The binder covered a patch of helix, strand and connecting loops on a WYL domain-containing protein from an unclassified Streptomyces. This account reports computed structures and predicted binding effects; nothing in it was measured.

Target sequence: MIRTLRTARRSLRAALAAGRHMVSAAISAHHRLLVRLLAAADTGAVVRIRYQDQHGTVSVRDISPHTLRPTNAGDITVRAFDWRDGEDTTFRTDRIQLAA

Starting antibody Fv: VH: DVQLQESGPSLVKPSQTLSLTCSVTGDSVSLDLWSWIRKFPGNRLEYMGYVDAFGSTYYNPSLKSRISITRDTSKNQYYLDLNSVTTEDTATYYCANHRVFYWGQGTLVTVSA VL: DIVLTQSPATLSVTPGNSVSLSCRASQSVYKAFHWYQQKSHESPRLLIKFAKKLESGIPSRFSGSGSGTDFTLSINSVETEDFGMYFCQQSADFPPTFGGGTKLEIK

Predicted starting complex, target first:
Amino acid sequence: MIRTLRTARRSLRAALAAGRHMVSAAISAHHRLLVRLLAAADTGAVVRIRYQDQHGTVSVRDISPHTLRPTNAGDITVRAFDWRDGEDTTFRTDRIQLAA
Amino acid sequence: DVQLQESGPSLVKPSQTLSLTCSVTGDSVSLDLWSWIRKFPGNRLEYMGYVDAFGSTYYNPSLKSRISITRDTSKNQYYLDLNSVTTEDTATYYCANHRVFYWGQGTLVTVSA
Amino acid sequence: DIVLTQSPATLSVTPGNSVSLSCRASQSVYKAFHWYQQKSHESPRLLIKFAKKLESGIPSRFSGSGSGTDFTLSINSVETEDFGMYFCQQSADFPPTFGGGTKLEIK
């Protein structure tokens, strides 16, 4: 009984670690993006992004982030100056990838 | 006010490395995109490359194997190295700040045997 | 690379008259398009950013128009200090590229 429970705990920890690793890798990529955007907002730096709009159209933009905010839907957005169009724009961060 | 000042040699021999320094005042090198641009005799301008706020570099493909842009954030400077120069690399070299569209004064570099 | 073609290569004008300088891009650059002035022995000076936004400190006689592929810099009532070279630049695609320039000279 005790030996079976310890084995079950180890198996559960291994499964949680594997799942946490896969989720952590995806979160780590998005987390690195948010850290970069927050650092850019704090410092005034310019970030080159690849953005997919709500219609699936992909564009490359240079942006100067101002603020990051959660939405009521649970998304995180960044308000930024859009160097392509010369105006402030709000971008959904789940639609952003860092670009070259 | 942001000010950019180029420095380095005015004469370089063919096959050598052209090395220039841009000294930045009024802004932090870590905070923006910083570029090198050159103007050839005859008024043709060529964008050479930039270093971004995170230290990543992006080069004009026409120069890809010859160019290196680096920075020293503690000195608030960034640098151009152009390897294996020829007389066709004779130009006025400018550093520039992309965010404010400001250019340094430029430095003429002549490549001559 | 996006090619920018400026025309004319040279514009001769009497001070007090108005002029327009043209720049055409080989593909759309949206509004990521800028105009510079360069006088002899000086560095380039930004005049217009994002097609039509006048840079701080630039006289209101300068204006920009266009989007996409066709852009115009207009100078209303040219002054003697306006003579020199004018360059267009796109920043929509890497590498950024420049036009070949228009020389504005006294007629």
């Amino acid at each position: 009984m005790i030996r079976t429970l310890r084995t079950a705990r180890r198996s559960l920890r291994a499964a949680l670690a594997a799942g946490r690793h896969m989720v952590s890798a995806a979160i780590s990529a998005h987390h690195r993006l948010l850290v970069r955007l927050l650092a850019a907002a704090d410092t005034g730096a310019v970030v080159r992004i690849r953005y997919q709009d709500q219609h699936g159209t992909v564009s490359v933009r240079d942006i100067s982030p101002h603020t990051l905010r959660p939405t009521n839907a649970g998304d995180i957005t960044v308000r930024a100056f859009d160097w392509r169009d010369g105006e402030d724009t709000t971008f959904r961060t789940d639609r952003i990838q860092l670009a070259a | 006010d942001v000010q950019l000042q180029e420095s380095g040699p005015s004469l370089v021999k063919p096959s050598q490395t052209l090395s220039l320094t841009c000294s930045v005042t009024g802004d932090s090198v870590s905070l923006d995109l910083w570029s090198w641009i050159r103007k050839f005799p005859g008024n043709r301008l060529e964008y050479m490359g930039y270093v971004d706020a995170f230290g990543s570099t992006y080069y004009n493909p026409s120069l890809k194997s010859r160019i290196s842009i680096t920075r020293d954030t503690s000195k608030n400077q960034y640098y151009l190295d152009l390897n294996s120069v020829t007389t066709e690399d004779t130009a006025t070299y400018y550093c520039a700040n992309h965010r404010v569209f400001y250019w340094g004064q430029g430095t003429l570099v002549t490549v001559s045997a | 690379d996006i090619v920018l073609t400026q025309s004319p290569a040279t514009l001769s004008v009497t001070p007090g008259n108005s002029v327009s300088l043209s720049c055409r891009a080989s593909q759309s650059v949206y509004k990521a398009f800028h105009w510079y002035q360069q006088k002899s022995h000086e560095s380039p000076r930004l005049l217009i950013k994002f097609a039509k936004k006048l840079e701080s400190g630039i006289p209101s006689r300068f204006s920009g128009s266009g989007s996409g592929t066709d852009f115009t810099l207009s100078i209303n009532s040219v002054e003697t200090e306006d003579f020199g070279m004018y360059f267009c630049q796109q920043s929509a695609d890497f590498p950024p590229t420049f036009g070949g320039g228009t020389k504005l000279e006294i007629k």

Residues are numbered sequentially along each chain, not by an antibody convention. Binder residues are marked VH or VL, and unmarked residues belong to the target. Each variant was compared with the parent sequence, the best design up to that point.

The first variant combined VH Ala53→Pro, VH Phe54→Leu and VL Ala32→Val. Predicted binding was diminished, and the parent sequence was kept. In CDR-H2, VH Ala53 had grazed Ala45 and Val46, while VH Phe54 lay against Arg36 and Val47. In CDR-L1, VL Ala32 had nestled against Arg84, backbone hydrogen-bonded to backbone. The variant could not be placed reliably on the target, so its contacts were unknown and no single replacement could be blamed.

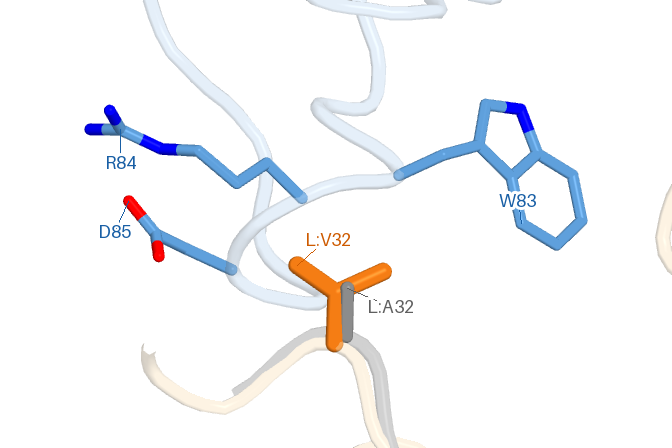
VL Ala32→Val is laid onto the parent's pose near Trp83, Arg84 and Asp85, with the old side chain gray, the new one orange and the target blue. These views use one predicted model apiece and draw its polar contacts as dashes; the description keeps to bonds found in a majority of the models.

VH Arg99→His probably made a better binder, and it entered the parent sequence. The CDR-H3 arginine had rested on Trp83. Histidine kept that contact while also packing against Asp62 and hydrogen-bonding to it. A compact ring with polar nitrogens apparently suited a site where an indole lay beside a carboxylate.

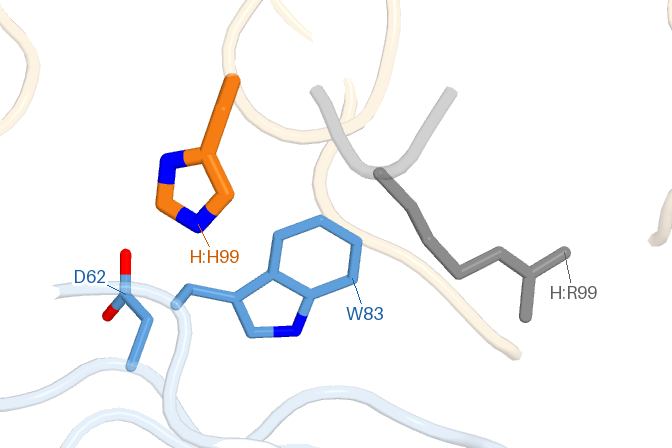
VH Arg99→His is shown with Asp62 and Trp83, the old binder laid onto the new pose.

Incorporating VH Leu33→Arg, VH Tyr58→Asp and VL Ser91→Gly was predicted to boost affinity, and all three were carried forward. In CDR-H1, VH position 33 exchanged packing on Val46 for a salt bridge to Asp62, though it brought a positive charge close to Arg48. In CDR-H2, VH position 58 gave up contacts with Ala99 and Ala100 for a salt bridge to Arg48, possibly easing that repulsion. VL position 91 had no lasting contact in either form. Charge pairing plausibly outweighed the loss of a backbone hydrogen bond from VH Leu31 to Val46, but the replacements were not tested separately.

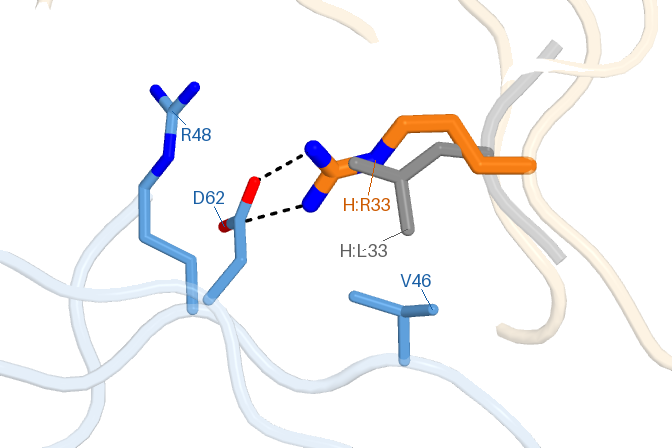
VH Leu33→Arg is shown with Val46, Arg48 and Asp62.

Next, VH Phe54→Ile was examined. It weakened predicted binding and was dropped. Phenylalanine had spread across Arg36, Ala45 and Val47, whereas isoleucine only brushed Arg36. Hydrophobicity alone seemed insufficient without the reach and flat face of the ring.

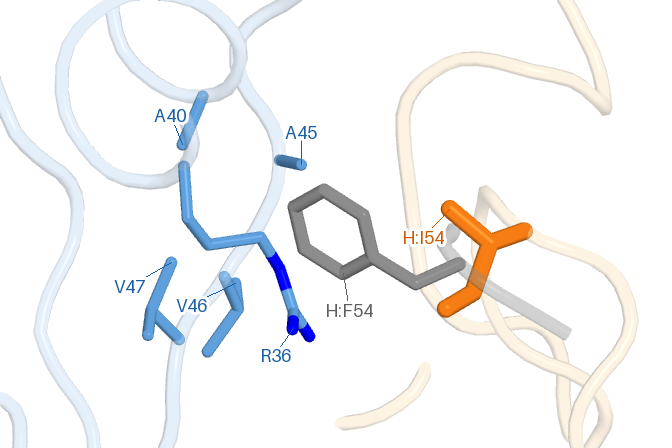
VH Phe54→Ile is shown with Arg36, Ala45 and Val47.

VH Asp32→Tyr was probably a neutral change and was not retained. The CDR-H1 aspartate had scarcely reached Val46. Tyrosine packed on Gly44 and formed a backbone hydrogen bond with Thr43. Nearby, VH Arg33 gained Val46 and VH Phe54 traded Val47 for Ala39, so the interface may have been more rearranged than strengthened.

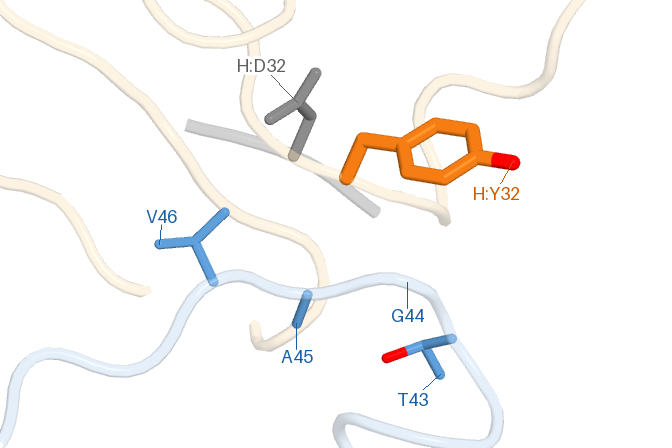
VH Asp32→Tyr is shown with Thr43, Gly44 and Val46.

Introducing VH Leu31→Asn was expected to raise affinity, and it joined the parent sequence. Both side chains packed on Thr43 from CDR-H1, but the variant added a hydrogen bond from VH His99 to the Gly44 backbone. The benefit may have been indirect, or an amide may simply have suited the polar threonine better.

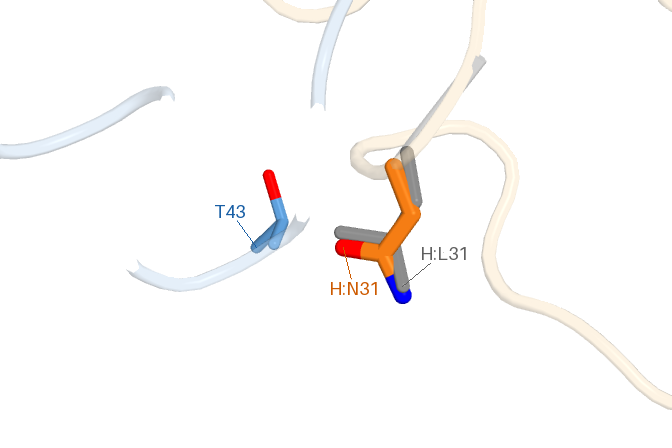
VH Leu31→Asn is shown beside Thr43.

The following variant carried VL Ala92→Ser. Modelled binding was greatly diminished, and the alanine stayed. Neither residue held a steady contact from this CDR-L3 position. The hydrogen bond between VH His99 and Gly44 disappeared, but the contacts did not account for so large a penalty.

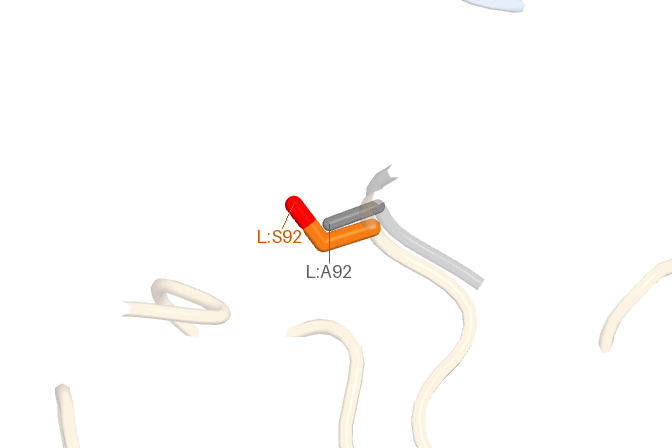
VL Ala92→Ser is shown with no target residue close enough to be drawn.

VH Ser56→Asp probably bound about as well as the parent sequence, which remained in place. The CDR-H2 serine had no persistent partner, while aspartate formed a salt bridge with Arg36. VH His99 gained packing on Asp62 but lost its bond to Gly44, and VH Phe54 lost Ala45. These losses may have offset the new ion pair.

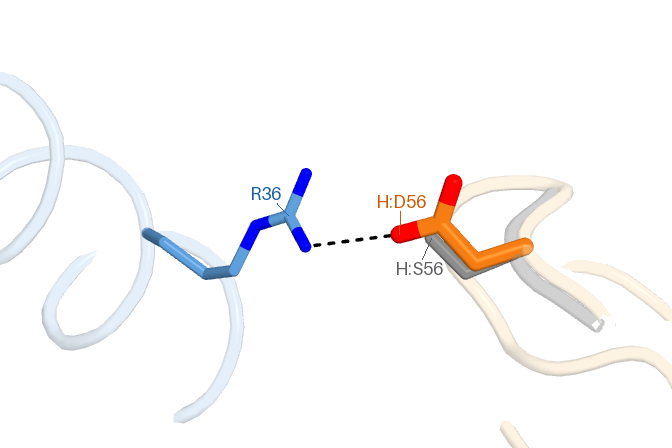
VH Ser56→Asp is shown with Arg36.

Combining VH Ser56→Asp with VH His98→Leu and VH Val100→Pro was predicted to increase affinity, and this became the parent sequence. The Arg36 salt bridge reappeared, with the same losses at Gly44 and Ala45. In CDR-H3, VH position 98 went from packing on Val46 and Trp83 to merely skimming Trp83, which VH Pro100 now also brushed. Between them, VH His99 gained packing on Val46 and Asp62 and a hydrogen bond to Asp62. Since the aspartate alone had been neutral, the flanking replacements probably contributed, perhaps by shaping the loop around the histidine.

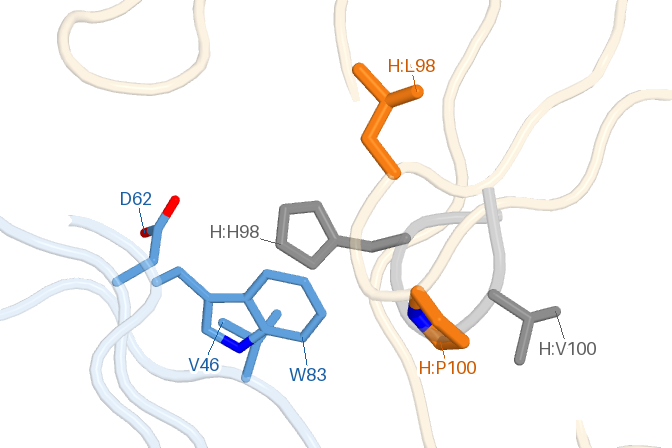
VH His98→Leu and VH Val100→Pro are shown with Val46, Asp62 and Trp83.

VH Tyr50→Trp, VH Asp58→Ile and VL Ala92→Pro were then examined together. Computed binding was reduced, and none was kept. In CDR-H2, tryptophan packed on Arg48, which tyrosine had only grazed, but isoleucine abandoned the salt bridge to that arginine and barely reached Ala100. VL position 92 shifted its faint contact from Val60 to Arg84. The lost charge pair was a plausible cause, although VL position 92 had already proved sensitive.

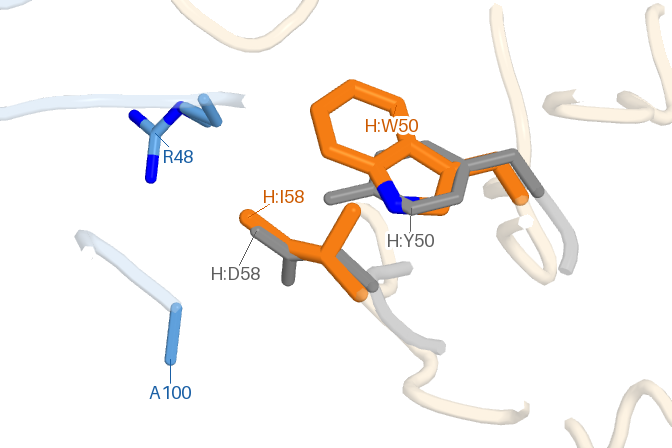
VH Tyr50→Trp and VH Asp58→Ile are shown with Arg48 and Ala100.

VL Phe50→Gln probably made a far worse binder and was discarded. The CDR-L2 phenylalanine had lain against Phe81, Trp83 and Gly86, and with glutamine no dependable binding arrangement emerged. A flexible, polar amide was presumably a poor partner for this aromatic patch.

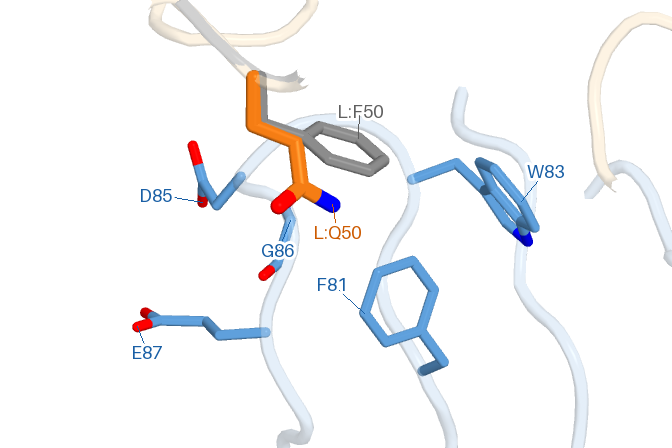
VL Phe50→Gln is laid onto the parent's pose near Phe81, Trp83 and Gly86.

Incorporating VH Asn31→Glu was not expected to alter affinity, so asparagine remained. Glutamate packed on Thr43 as asparagine had and found no charged partner. The position appeared to accept either polar side chain.

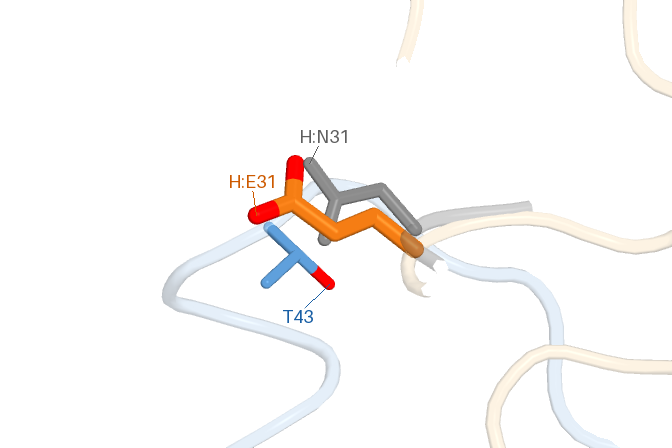
VH Asn31→Glu is shown beside Thr43.

Another variant joined VH Leu98→Gln, VH His99→Arg and VL Lys52→Asn. Predicted binding declined, and the parent sequence stood. Glutamine restored packing on Val46 and Trp83 at VH position 98. Arginine touched Asp62 and Trp83 and turned the Asp62 hydrogen bond into a salt bridge, but lost Val46. VL position 52, in CDR-L2, stayed out of steady contact. The result agreed with the earlier preference for histidine, suggesting that fit mattered more than charge, though the companion replacements may have contributed.

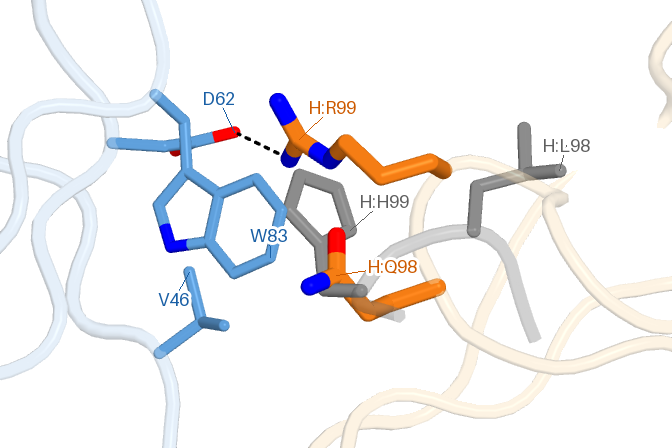
VH His99→Arg and VH Leu98→Gln are shown with Val46, Asp62 and Trp83, the old binder laid onto the new pose.

VL Phe94→Ser probably made little difference to binding and was not adopted. Both residues only glanced off Arg48, so this CDR-L3 ring apparently contributed little to the interface.

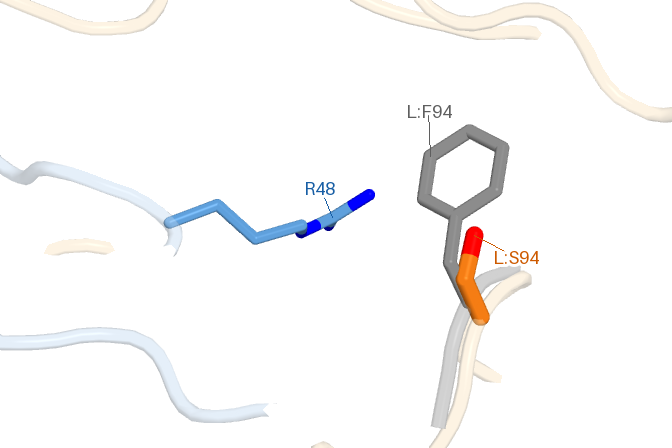
VL Phe94→Ser is shown with Arg48.

Introducing VH Asn31→Thr, VL Tyr30→Glu and VL Phe50→Leu was predicted to reduce affinity, and the set was dropped. Threonine still packed on Thr43. In CDR-L1, glutamate kept the tyrosine's packing on Arg84 and added salt bridges to Arg61 and Arg84, while the VL Ala92 backbone gained a hydrogen bond to Arg84. Leucine still met Phe81, Trp83 and Gly86. The contacts thus left the decline unexplained, although aromatic rings may have covered these surfaces better.

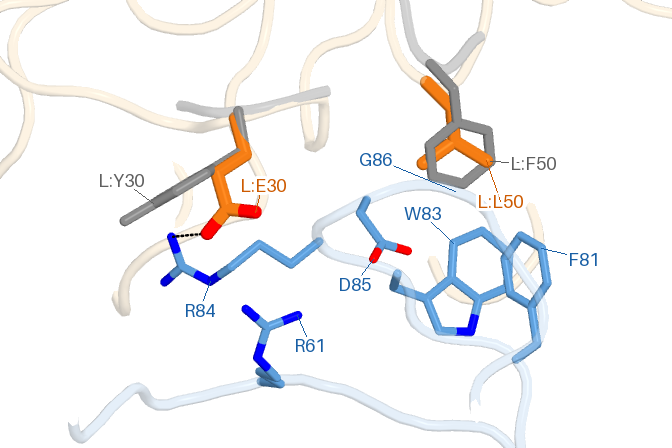
VL Phe50→Leu and VL Tyr30→Glu are shown with Arg61, Phe81, Trp83, Arg84 and Gly86.

VH Arg33→Leu, VH Asp58→Trp and VH His99→Val were also examined together. Predicted binding fell sharply, and the parent sequence was retained. Leucine lost the Asp62 salt bridge and only skimmed its neighbors, and tryptophan lost the Arg48 salt bridge without finding another steady contact. Valine preserved the histidine's packing but could not hydrogen-bond to Asp62. VH Asn31 left Thr43 as CDR-H1 formed new hydrogen bonds to the Val46 backbone, and VL Lys31 lost its backbone bond to Arg84. Stripping polar partners from Asp62 and Arg48 at once was the likeliest explanation.

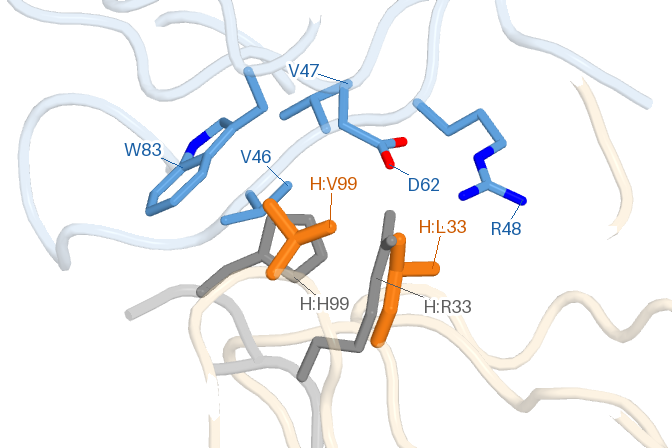
VH His99→Val and VH Arg33→Leu are shown with Val46, Arg48, Asp62 and Trp83.

The best design overall carried VH Leu31→Asn, Leu33→Arg, Ser56→Asp, Tyr58→Asp, His98→Leu, Arg99→His and Val100→Pro, together with VL Ser91→Gly. It was predicted to bind far better than the starting Fv, through a confidently modelled interface.

Its sequence was: VH: DVQLQESGPSLVKPSQTLSLTCSVTGDSVSNDRWSWIRKFPGNRLEYMGYVDAFGDTDYNPSLKSRISITRDTSKNQYYLDLNSVTTEDTATYYCANLHPFYWGQGTLVTVSA VL: DIVLTQSPATLSVTPGNSVSLSCRASQSVYKAFHWYQQKSHESPRLLIKFAKKLESGIPSRFSGSGSGTDFTLSINSVETEDFGMYFCQQGADFPPTFGGGTKLEIK

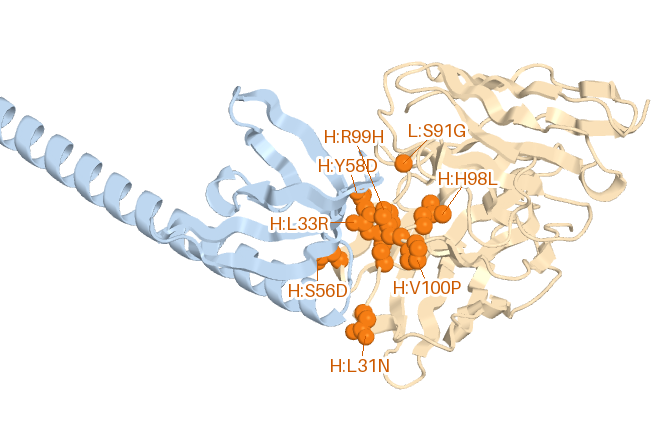
The final complex is shown with the target pale blue, the binder pale orange and the side chains that differ from the start as orange spheres.

The predictions favored a binder with complementary charges across the target's strands and aromatic rings to either side. Asp62 was best served by VH Arg33 and by VH His99, which also packed on Val46 and Trp83. Arg48 paired with VH Asp58 and Arg36 with VH Asp56, although the latter gave no gain alone. The favored rings were VH Phe54 on Arg36 and Val47, and VL Phe50 on Phe81, Trp83 and Gly86. VH Phe101 on Trp83 and VL Tyr30 on Arg84 added packing, while VL Lys31, Ala32 and Lys53 hydrogen-bonded to the backbone of Arg84 or Gly86. Beside Thr43, asparagine or glutamate suited VH position 31.

The predictions argued against giving up the rings at VH position 54 and VL position 50, placing serine at VL position 92, returning arginine to VH position 99, or exchanging the polar partners of Asp62 and Arg48 for hydrophobic residues. Extra salt bridges did not by themselves ensure better predicted binding.